# Tuning a helical minibinder against a bacterial dinitrogenase iron-molybdenum cofactor protein

The starting design was an 81-residue minibinder with three helices, the first of which lay across a bacterial dinitrogenase iron-molybdenum cofactor protein. Nobody measured binding here: every structure and outcome came from a model's predictions.

Target sequence: MKVAFAIEAGDGLNAQVCPNFGRAPRFLIVDSKDNSTEVLENKAAQEAHGAGTGAAAMISKHGVQAIVAGRFGPKAFDALSAAEIAMYEAPADQTVKTVLVQIQAGTLKKL

Starting design: SREEAEALREFRLRVTMAIIVFHHDMKEGKISPAFLERAAEELKKLLEEFEKASPGEYPRLKEEYKRLMEEFEKEAAEQSQ

Backbone model:
Amino acid sequence: MKVAFAIEAGDGLNAQVCPNFGRAPRFLIVDSKDNSTEVLENKAAQEAHGAGTGAAAMISKHGVQAIVAGRFGPKAFDALSAAEIAMYEAPADQTVKTVLVQIQAGTLKKL
Amino acid sequence: SREEAEALREFRLRVTMAIIVFHHDMKEGKISPAFLERAAEELKKLLEEFEKASPGEYPRLKEEYKRLMEEFEKEAAEQSQ
């Protein structure tokens, strides 16, 4: 199972969640099969248009089941929903680790 | 059913995320490898039980998950001191 986090700069699970999914500079992908992490640069963030749909396509291609960000724009929401990727909203000032704790506790807002 | 599949996917996500957090804590030296192995085994057993359960059992299994996580978190805090 793979979960992606829209992140600002930072190391692994200590990275901070980014407020905007489509404009996030990077994604952290956590894979439960081997407890590995992978950092993905978000090339779509630099597009004048379609950053949200571009980011969604990139995340979908990596086989992600869930994505965390501060918020999702309507086009990103539609694209992620069509890909059957669960969306979680987290306060942007929280680390990936803090958000993981909230997911396992069942307290994170799911869209 | 669709509802059962969604409930299982959600519970699997929660168990998976708990194990990832414990693994991260073990790598940082906050808990022992033995603790991680025991916690992961117990959580995986609970997930297997959830996979076989009917929806009427879900509230009981979710409560057992909560109790188990509370015990693990208490024990982990004791190891960190």
């Amino acid at each position: 199972m793979k979960v992606a986090f829209a992140i600002e700069a930072g190391d692994g699970l200590n990275a901070q969640v980014c407020p905007n999914f489509g404009r996030a500079p990077r994604f952290l992908i956590v894979d439960s099969k081997d407890n590995s992490t992978e950092v993905l640069e978000n090339k779509a963030a630099q597009e004048a248009h379609g950053a949200g749909t571009g980011a969604a396509a990139m995340i979908s291609k990596h086989g992600v089941q869930a994505i965390v960000a501060g918020r999702f724009g309507p086009k990103a929401f539609d694209a992620l929903s069509a890909a059957e990727i669960a969306m979680y909203e987290a306060p942007a000032d929280q680390t990936v680790k803090t958000v993981l704790v909230q997911i396992q506790a069942g307290t994170l807002k799911k869209l | 059913s669709r509802e059962e599949a969604e409930a299982l996917r959600e519970f699997r996500l929660r168990v998976t995320m708990a194990i990832i957090v414990f693994h991260h804590d073990m790598k940082e030296g906050k808990i022992s490898p033995a603790f991680l192995e025991r916690a992961a085994e117990e959580l995986k057993k609970l997930l297997e039980e959830f996979e076989k359960a009917s929806p009427g059992e879900y509230p009981r299994l979710k409560e057992e998950y909560k109790r188990l996580m509370e015990e693990f978190e208490k024990e982990a805090a004791e190891q960190s001191q």

Along helix 1, binder L13, M17, I20 and V21 covered a largely hydrophobic surface that included the target's M1, V3, V30, Y88, L100, V101 and I103. Binder R14 and, from helix 3, Y65 hydrogen bonded to target Q104. At the edges, binder E6 and D25 formed salt bridges with target K110 and K97, respectively.

A script chose the mutations, making each variant from the best design so far, called the parent.

## 1. E73M

Binder E73, in helix 3, only grazed target Q104. The methionine variant was superior by the score and became the parent.

M73 was no more engaged with Q104, and binder T16 lost its packing against target M1. The contacts did not explain the gain, though an uncharged side chain may have suited this edge better.

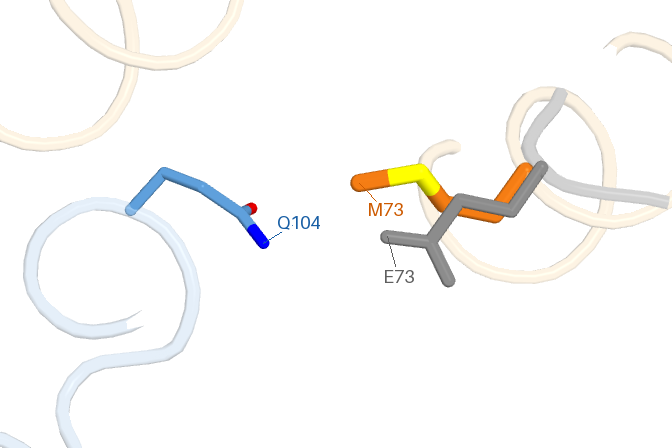
E73M beside target Q104, with the old side chain in gray, the new one in orange and target residues in blue. Here and below, any dashes link polar atoms that lie close in one sampled model; the text goes by what most predictions agree on, which may be fewer bonds.

## 2. M69A

One turn earlier in helix 3, binder M69 also brushed target Q104. Trimming it to alanine gave a superior score, and the mutation was kept.

A69 remained marginal, but binder M73 now packed against Q104. The smaller residue plausibly made room for its neighbor to settle onto the target.

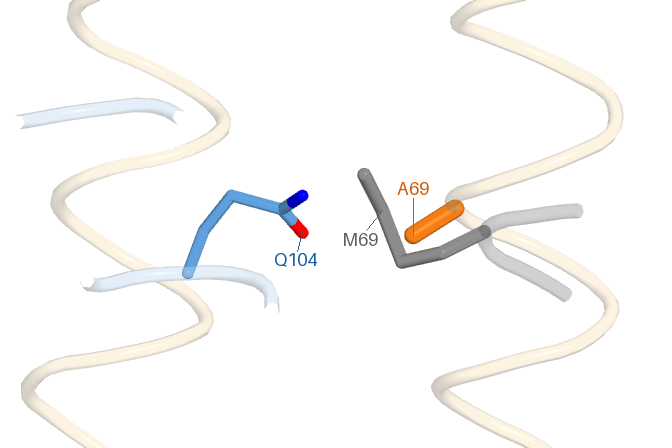
M69A near target Q104.

## 3. L13F

Binder L13, in helix 1, rested against the target's M1, Y88 and I103. With phenylalanine there, the design was inferior by the score, so the parent stayed.

F13 kept those partners and reached target V3 and A66, while binder T16 regained target M1. More contact did not mean a better fit, perhaps because the rigid ring suited this hollow less well than leucine.

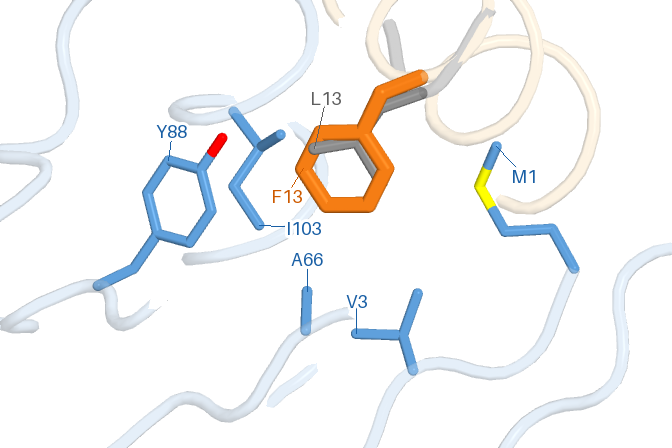
L13F among target M1, V3, A66, Y88 and I103.

## 4. E10Q

In the parent, binder E10 of helix 1 formed a salt bridge with target K110. Its neutral counterpart, glutamine, proved far inferior by the score and was dropped.

Q10 hardly reached the lysine. Because the two side chains are similar in size, the missing negative charge was the likely cause.

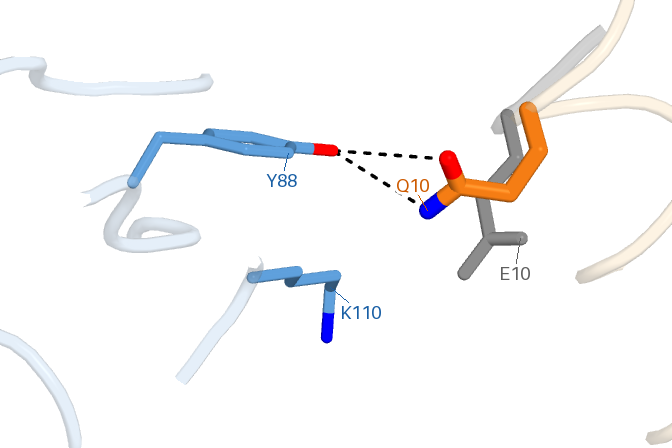
E10Q with target Y88 and K110.

## 5. R12Y and Y65K

Binder R12 lay against target M1, while binder Y65 hydrogen bonded to target Q104, including its backbone. The score put the double mutant far below the parent, and neither change was kept.

The model could not place this binder with confidence, leaving no reliable contacts to read. Losing the tyrosine's hydrogen bonds may have contributed, but this variant could not separate the two mutations.

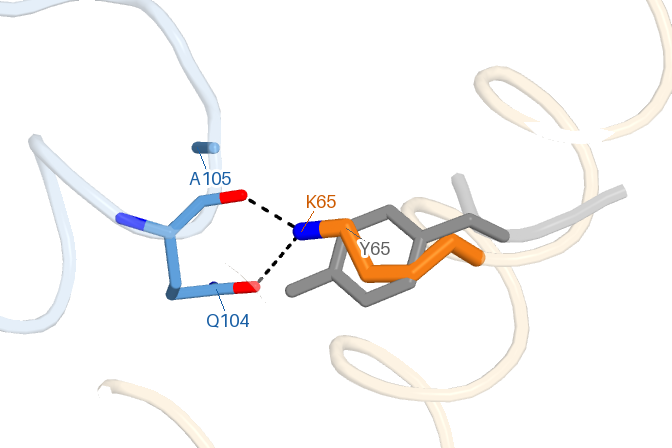
Y65K with target Q104 and A105.

## 6. R12V and L13E

These neighbors in helix 1 both touched target M1, and binder L13 also met target Y88 and I103. The pair was inferior by the score and was discarded.

V12 scarcely met M1. E13 retained M1, hydrogen bonded to Y88 and formed a salt bridge with target K110, but left I103. Binder E6 and E10 both lost their bridges to K110, and binder R14 lost target G106. Gains elsewhere, including a hydrogen bond from binder R9 to the backbone of target E84, did not compensate. A charge may have been a poor substitute for leucine, although R12V could have shared the blame.

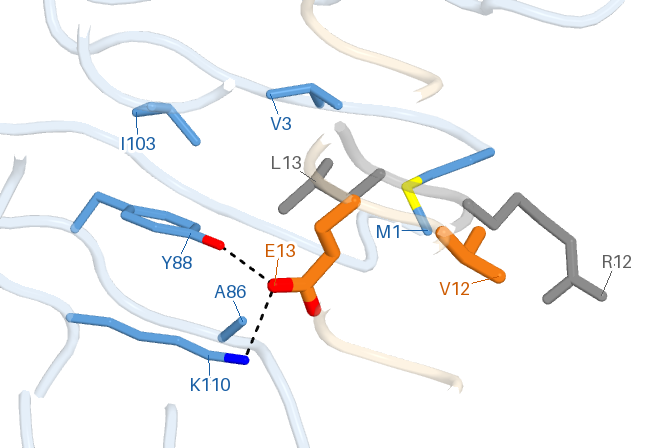
L13E and R12V with target M1, V3, A86, Y88, I103 and K110.

## 7. L13F and M17L

Phenylalanine returned at position 13, now with a mutation at binder M17, which packed against target V3, L100 and I103. This variant was far inferior by the score, and the parent stood.

F13 made the same contacts as before, but L17 no longer reached V3. Both salt bridges to target K110 disappeared, as did the contact between binder R12 and target M1. The drop exceeded that of L13F alone, suggesting that methionine's long, flexible chain mattered, at least next to F13.

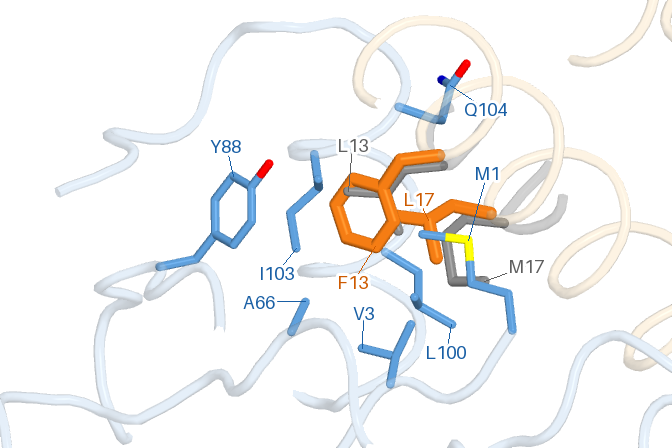
L13F and M17L with target M1, V3, A66, Y88, L100, I103 and Q104.

## 8. H23Y and K66N

Binder H23, late in helix 1, leaned on target N35, whereas binder K66 in helix 3 had no lasting target contact. Together the mutations were superior by the score, and both passed into the new parent.

Y23 still packed against N35, and N66 stayed out of the interface. Binder I20 now also touched N35, and binder H24 hydrogen bonded to its backbone. The larger ring may have helped seat this end of the helix, but neither mutation was tested alone.

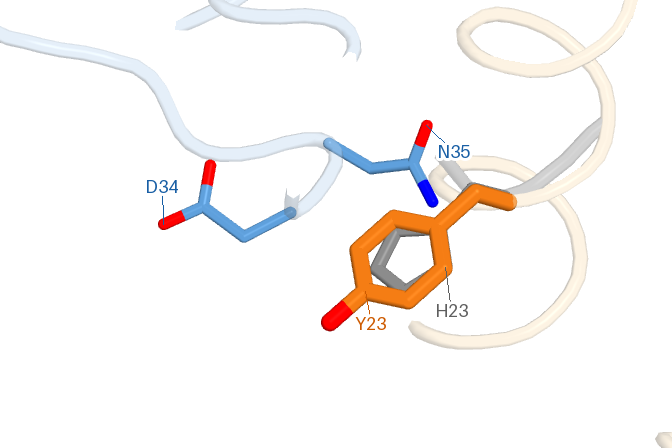
H23Y beside target D34 and N35.

## 9. I20V

Binder I20 covered target V30, S32 and N35. Shortening it to valine left the score about level, and the parent was retained.

V20 reached the same residues, so isoleucine's extra carbon appeared dispensable.

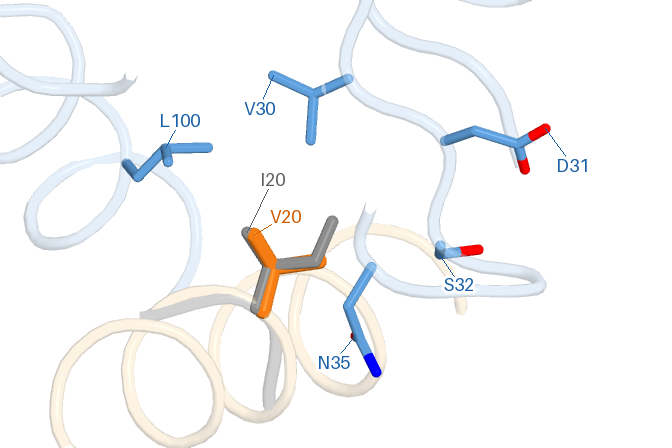
I20V with target V30, D31, S32, N35 and L100.

## 10. K45A

Binder K45 sat in helix 2 and made no persistent contact with the target. The alanine variant came out far inferior by the score and was set aside.

Its placement on the target became uncertain. Direct contacts offered no explanation, though the lysine might have supported the binder's own fold or charge balance.

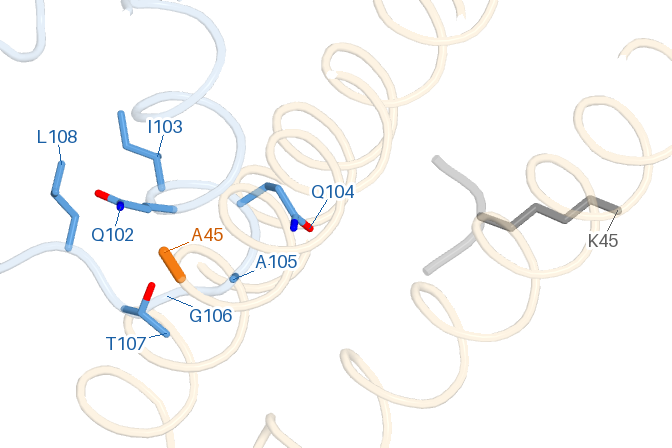
K45A, laid onto the parent's pose, with target residues Q102 through L108.

## 11. Y65L

This time binder Y65, with its hydrogen bonds to target Q104, was changed alone. Leucine was far inferior by the score, so tyrosine stayed.

L65 had no consistent partner, and binder M73 moved from Q104 to target V101. Binder R9 and R14 lost hydrogen bonds to the backbones of target Q65 and A105, respectively. Tyrosine's reach and hydroxyl probably anchored helix 3, which would also fit the earlier result with lysine here.

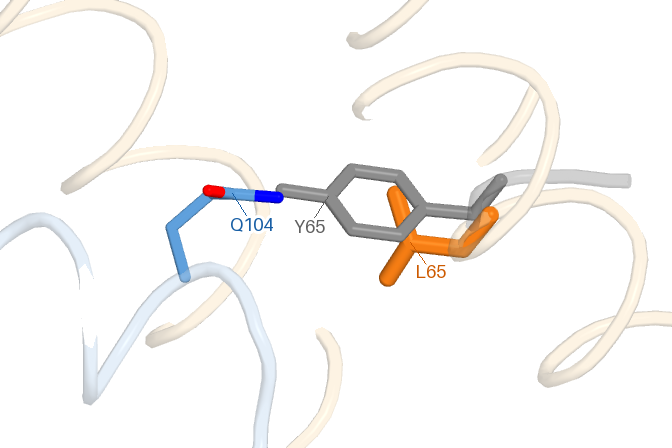
Y65L near target Q104.

## 12. I31V and S54P

Binder I31 and S54 both lay in loops, without stable target contacts. By the score, the variant was comparable to the parent and did not replace it.

V31 and P54 also stayed off the target, and the loops seemed to accommodate the pair.

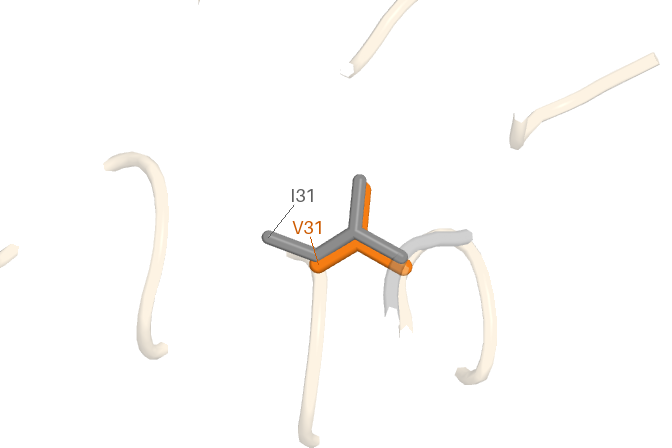
I31V, with no target residue close enough to draw.

## 13. E78R

Binder E78, near the end of helix 3, was outside the interface. Reversing its charge made little difference to the score, and the parent was unchanged.

R78 found no partner either, probably because it was too far from the target for its charge to matter.

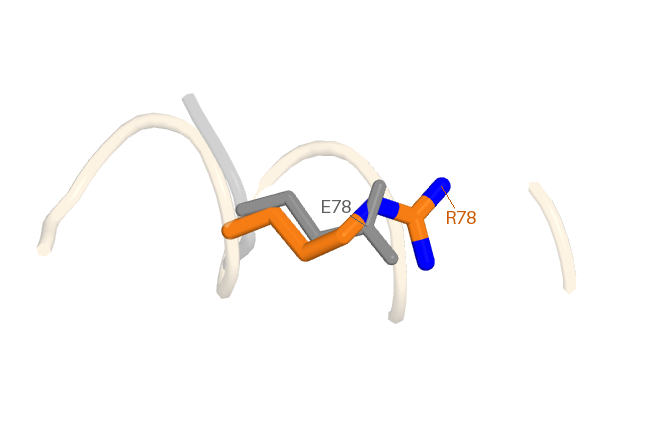
E78R, with no target residue near enough to show.

## 14. T16N

Binder T16, in helix 1, packed against target S32. Asparagine scored on a par with it and was not adopted.

N16 kept the packing and added a hydrogen bond to S32, while binder R9 lost its bond to the backbone of target Q65. The gain and loss may have offset each other.

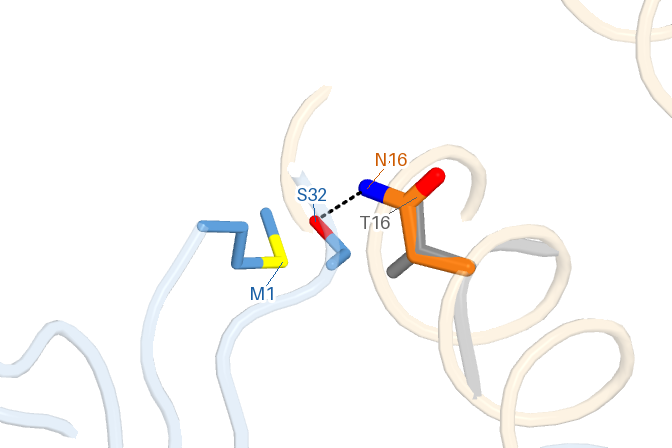
T16N with target M1 and S32.

## 15. T16N and I20V

Next, these two mutations were combined, at binder positions that both touched target S32. The result was again roughly tied with the parent, which remained in place.

N16 packed against S32 without the hydrogen bond. V20 held target V30 and S32 but lost N35, and binder M17 lost V30. This stretch apparently tolerated slightly looser packing.

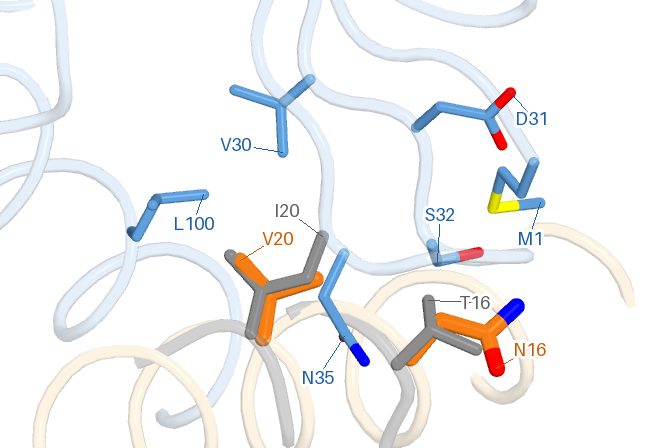
I20V and T16N with target M1, V30, D31, S32, N35 and L100.

## 16. L13R

Binder L13, still nestled against target M1, Y88 and I103, became arginine. The variant was far inferior by the score and went no further.

No dependable binding pose emerged. A long, charged side chain was probably hard to accommodate on this hydrophobic patch. Alongside the phenylalanine and glutamate variants, this suggested a preference for a medium-sized aliphatic residue.

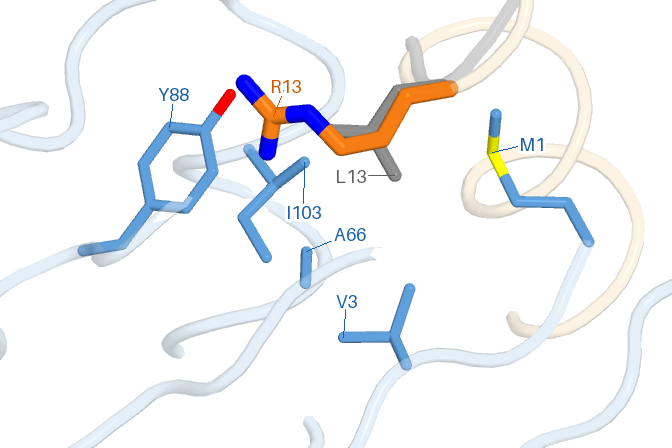
L13R, laid onto the parent's pose, with target M1, V3, A66, Y88 and I103.

## 17. K74A

Binder K74, in helix 3, had no regular partner on the target. The score was essentially unchanged with alanine, and the parent carried on.

A74 made no contact either. Unlike binder K45, this lysine seemed expendable.

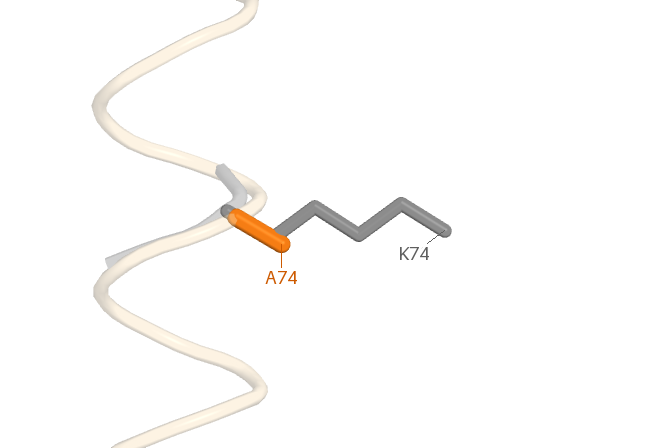
K74A, with no target residue within drawing range.

## 18. R14K

Binder R14 hydrogen bonded to the backbones of target Q104 and A105 and packed against Q104 and G106. Lysine was inferior by the score, so arginine was retained.

K14 kept only the packing against Q104. Positive charge alone seemed insufficient: arginine's longer reach and multiple hydrogen bond donors probably suited the exposed carbonyls at the end of the target's helix.

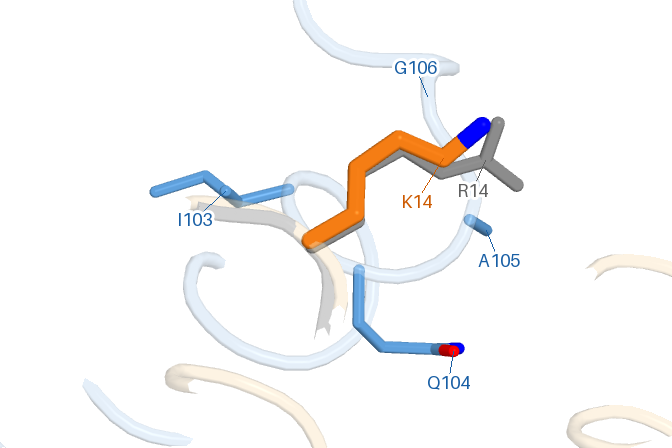
R14K with target I103, Q104, A105 and G106.

## 19. Y23S

Binder Y23 rested on target N35. Replacing it with serine gave a far inferior score, and the tyrosine was kept.

S23 still touched N35, but binder I20 no longer did. Binder M17 lost target V30, and binder R9 lost its bond to the backbone of target Q65. A bulky ring here apparently helped hold the whole helix in position.

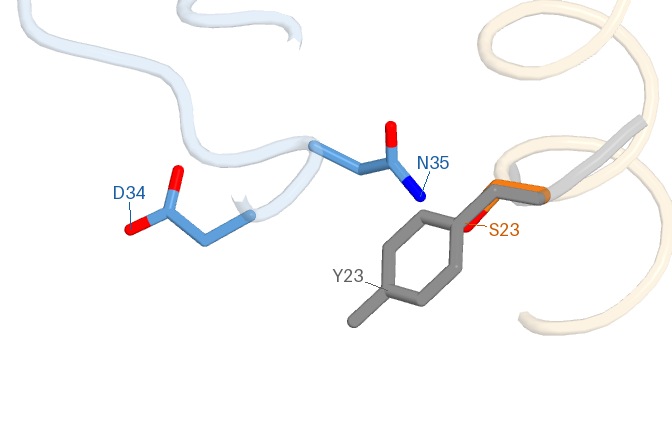
Y23S beside target D34 and N35.

## What the predictions favor

The best design was variant 8, carrying H23Y, K66N, M69A and E73M. It was far superior to the start by the score, with a confidently predicted interface.

Final design: SREEAEALREFRLRVTMAIIVFYHDMKEGKISPAFLERAAEELKKLLEEFEKASPGEYPRLKEEYNRLAEEFMKEAAEQSQ

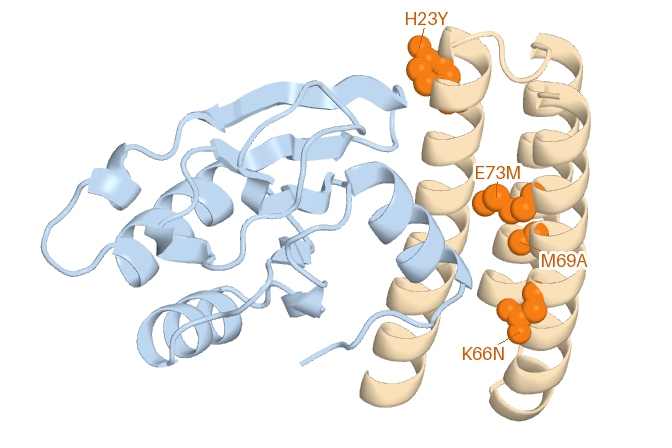
The final complex, with the target in pale blue, the binder in pale orange and the side chains that differ from the start as orange spheres.

The predictions favor a helix that covers the target's hydrophobic surface with well-fitted side chains: leucine at binder position 13, against target M1, Y88 and I103, and methionine at 17, reaching target V3, V30, L100 and I103. A ring at binder position 23, preferably tyrosine, suits target N35, while binder positions 16 and 20 allow modest changes.

Around target Q104, the model prefers binder R14 and Y65 for their hydrogen bonds, with a small residue at 69 and methionine at 73. It also favors acidic residues near target K110. Binder E6 formed that salt bridge in the final model, and E10, though no longer a steady partner there, was costly to neutralize earlier.

The changes to avoid are charge or aromatic bulk at binder position 13, a small residue at 23, and the loss of hydrogen bonds from 14 or 65. Most mutations away from the interface were tolerated, but the predictions argue for keeping binder K45 despite its lack of steady target contact.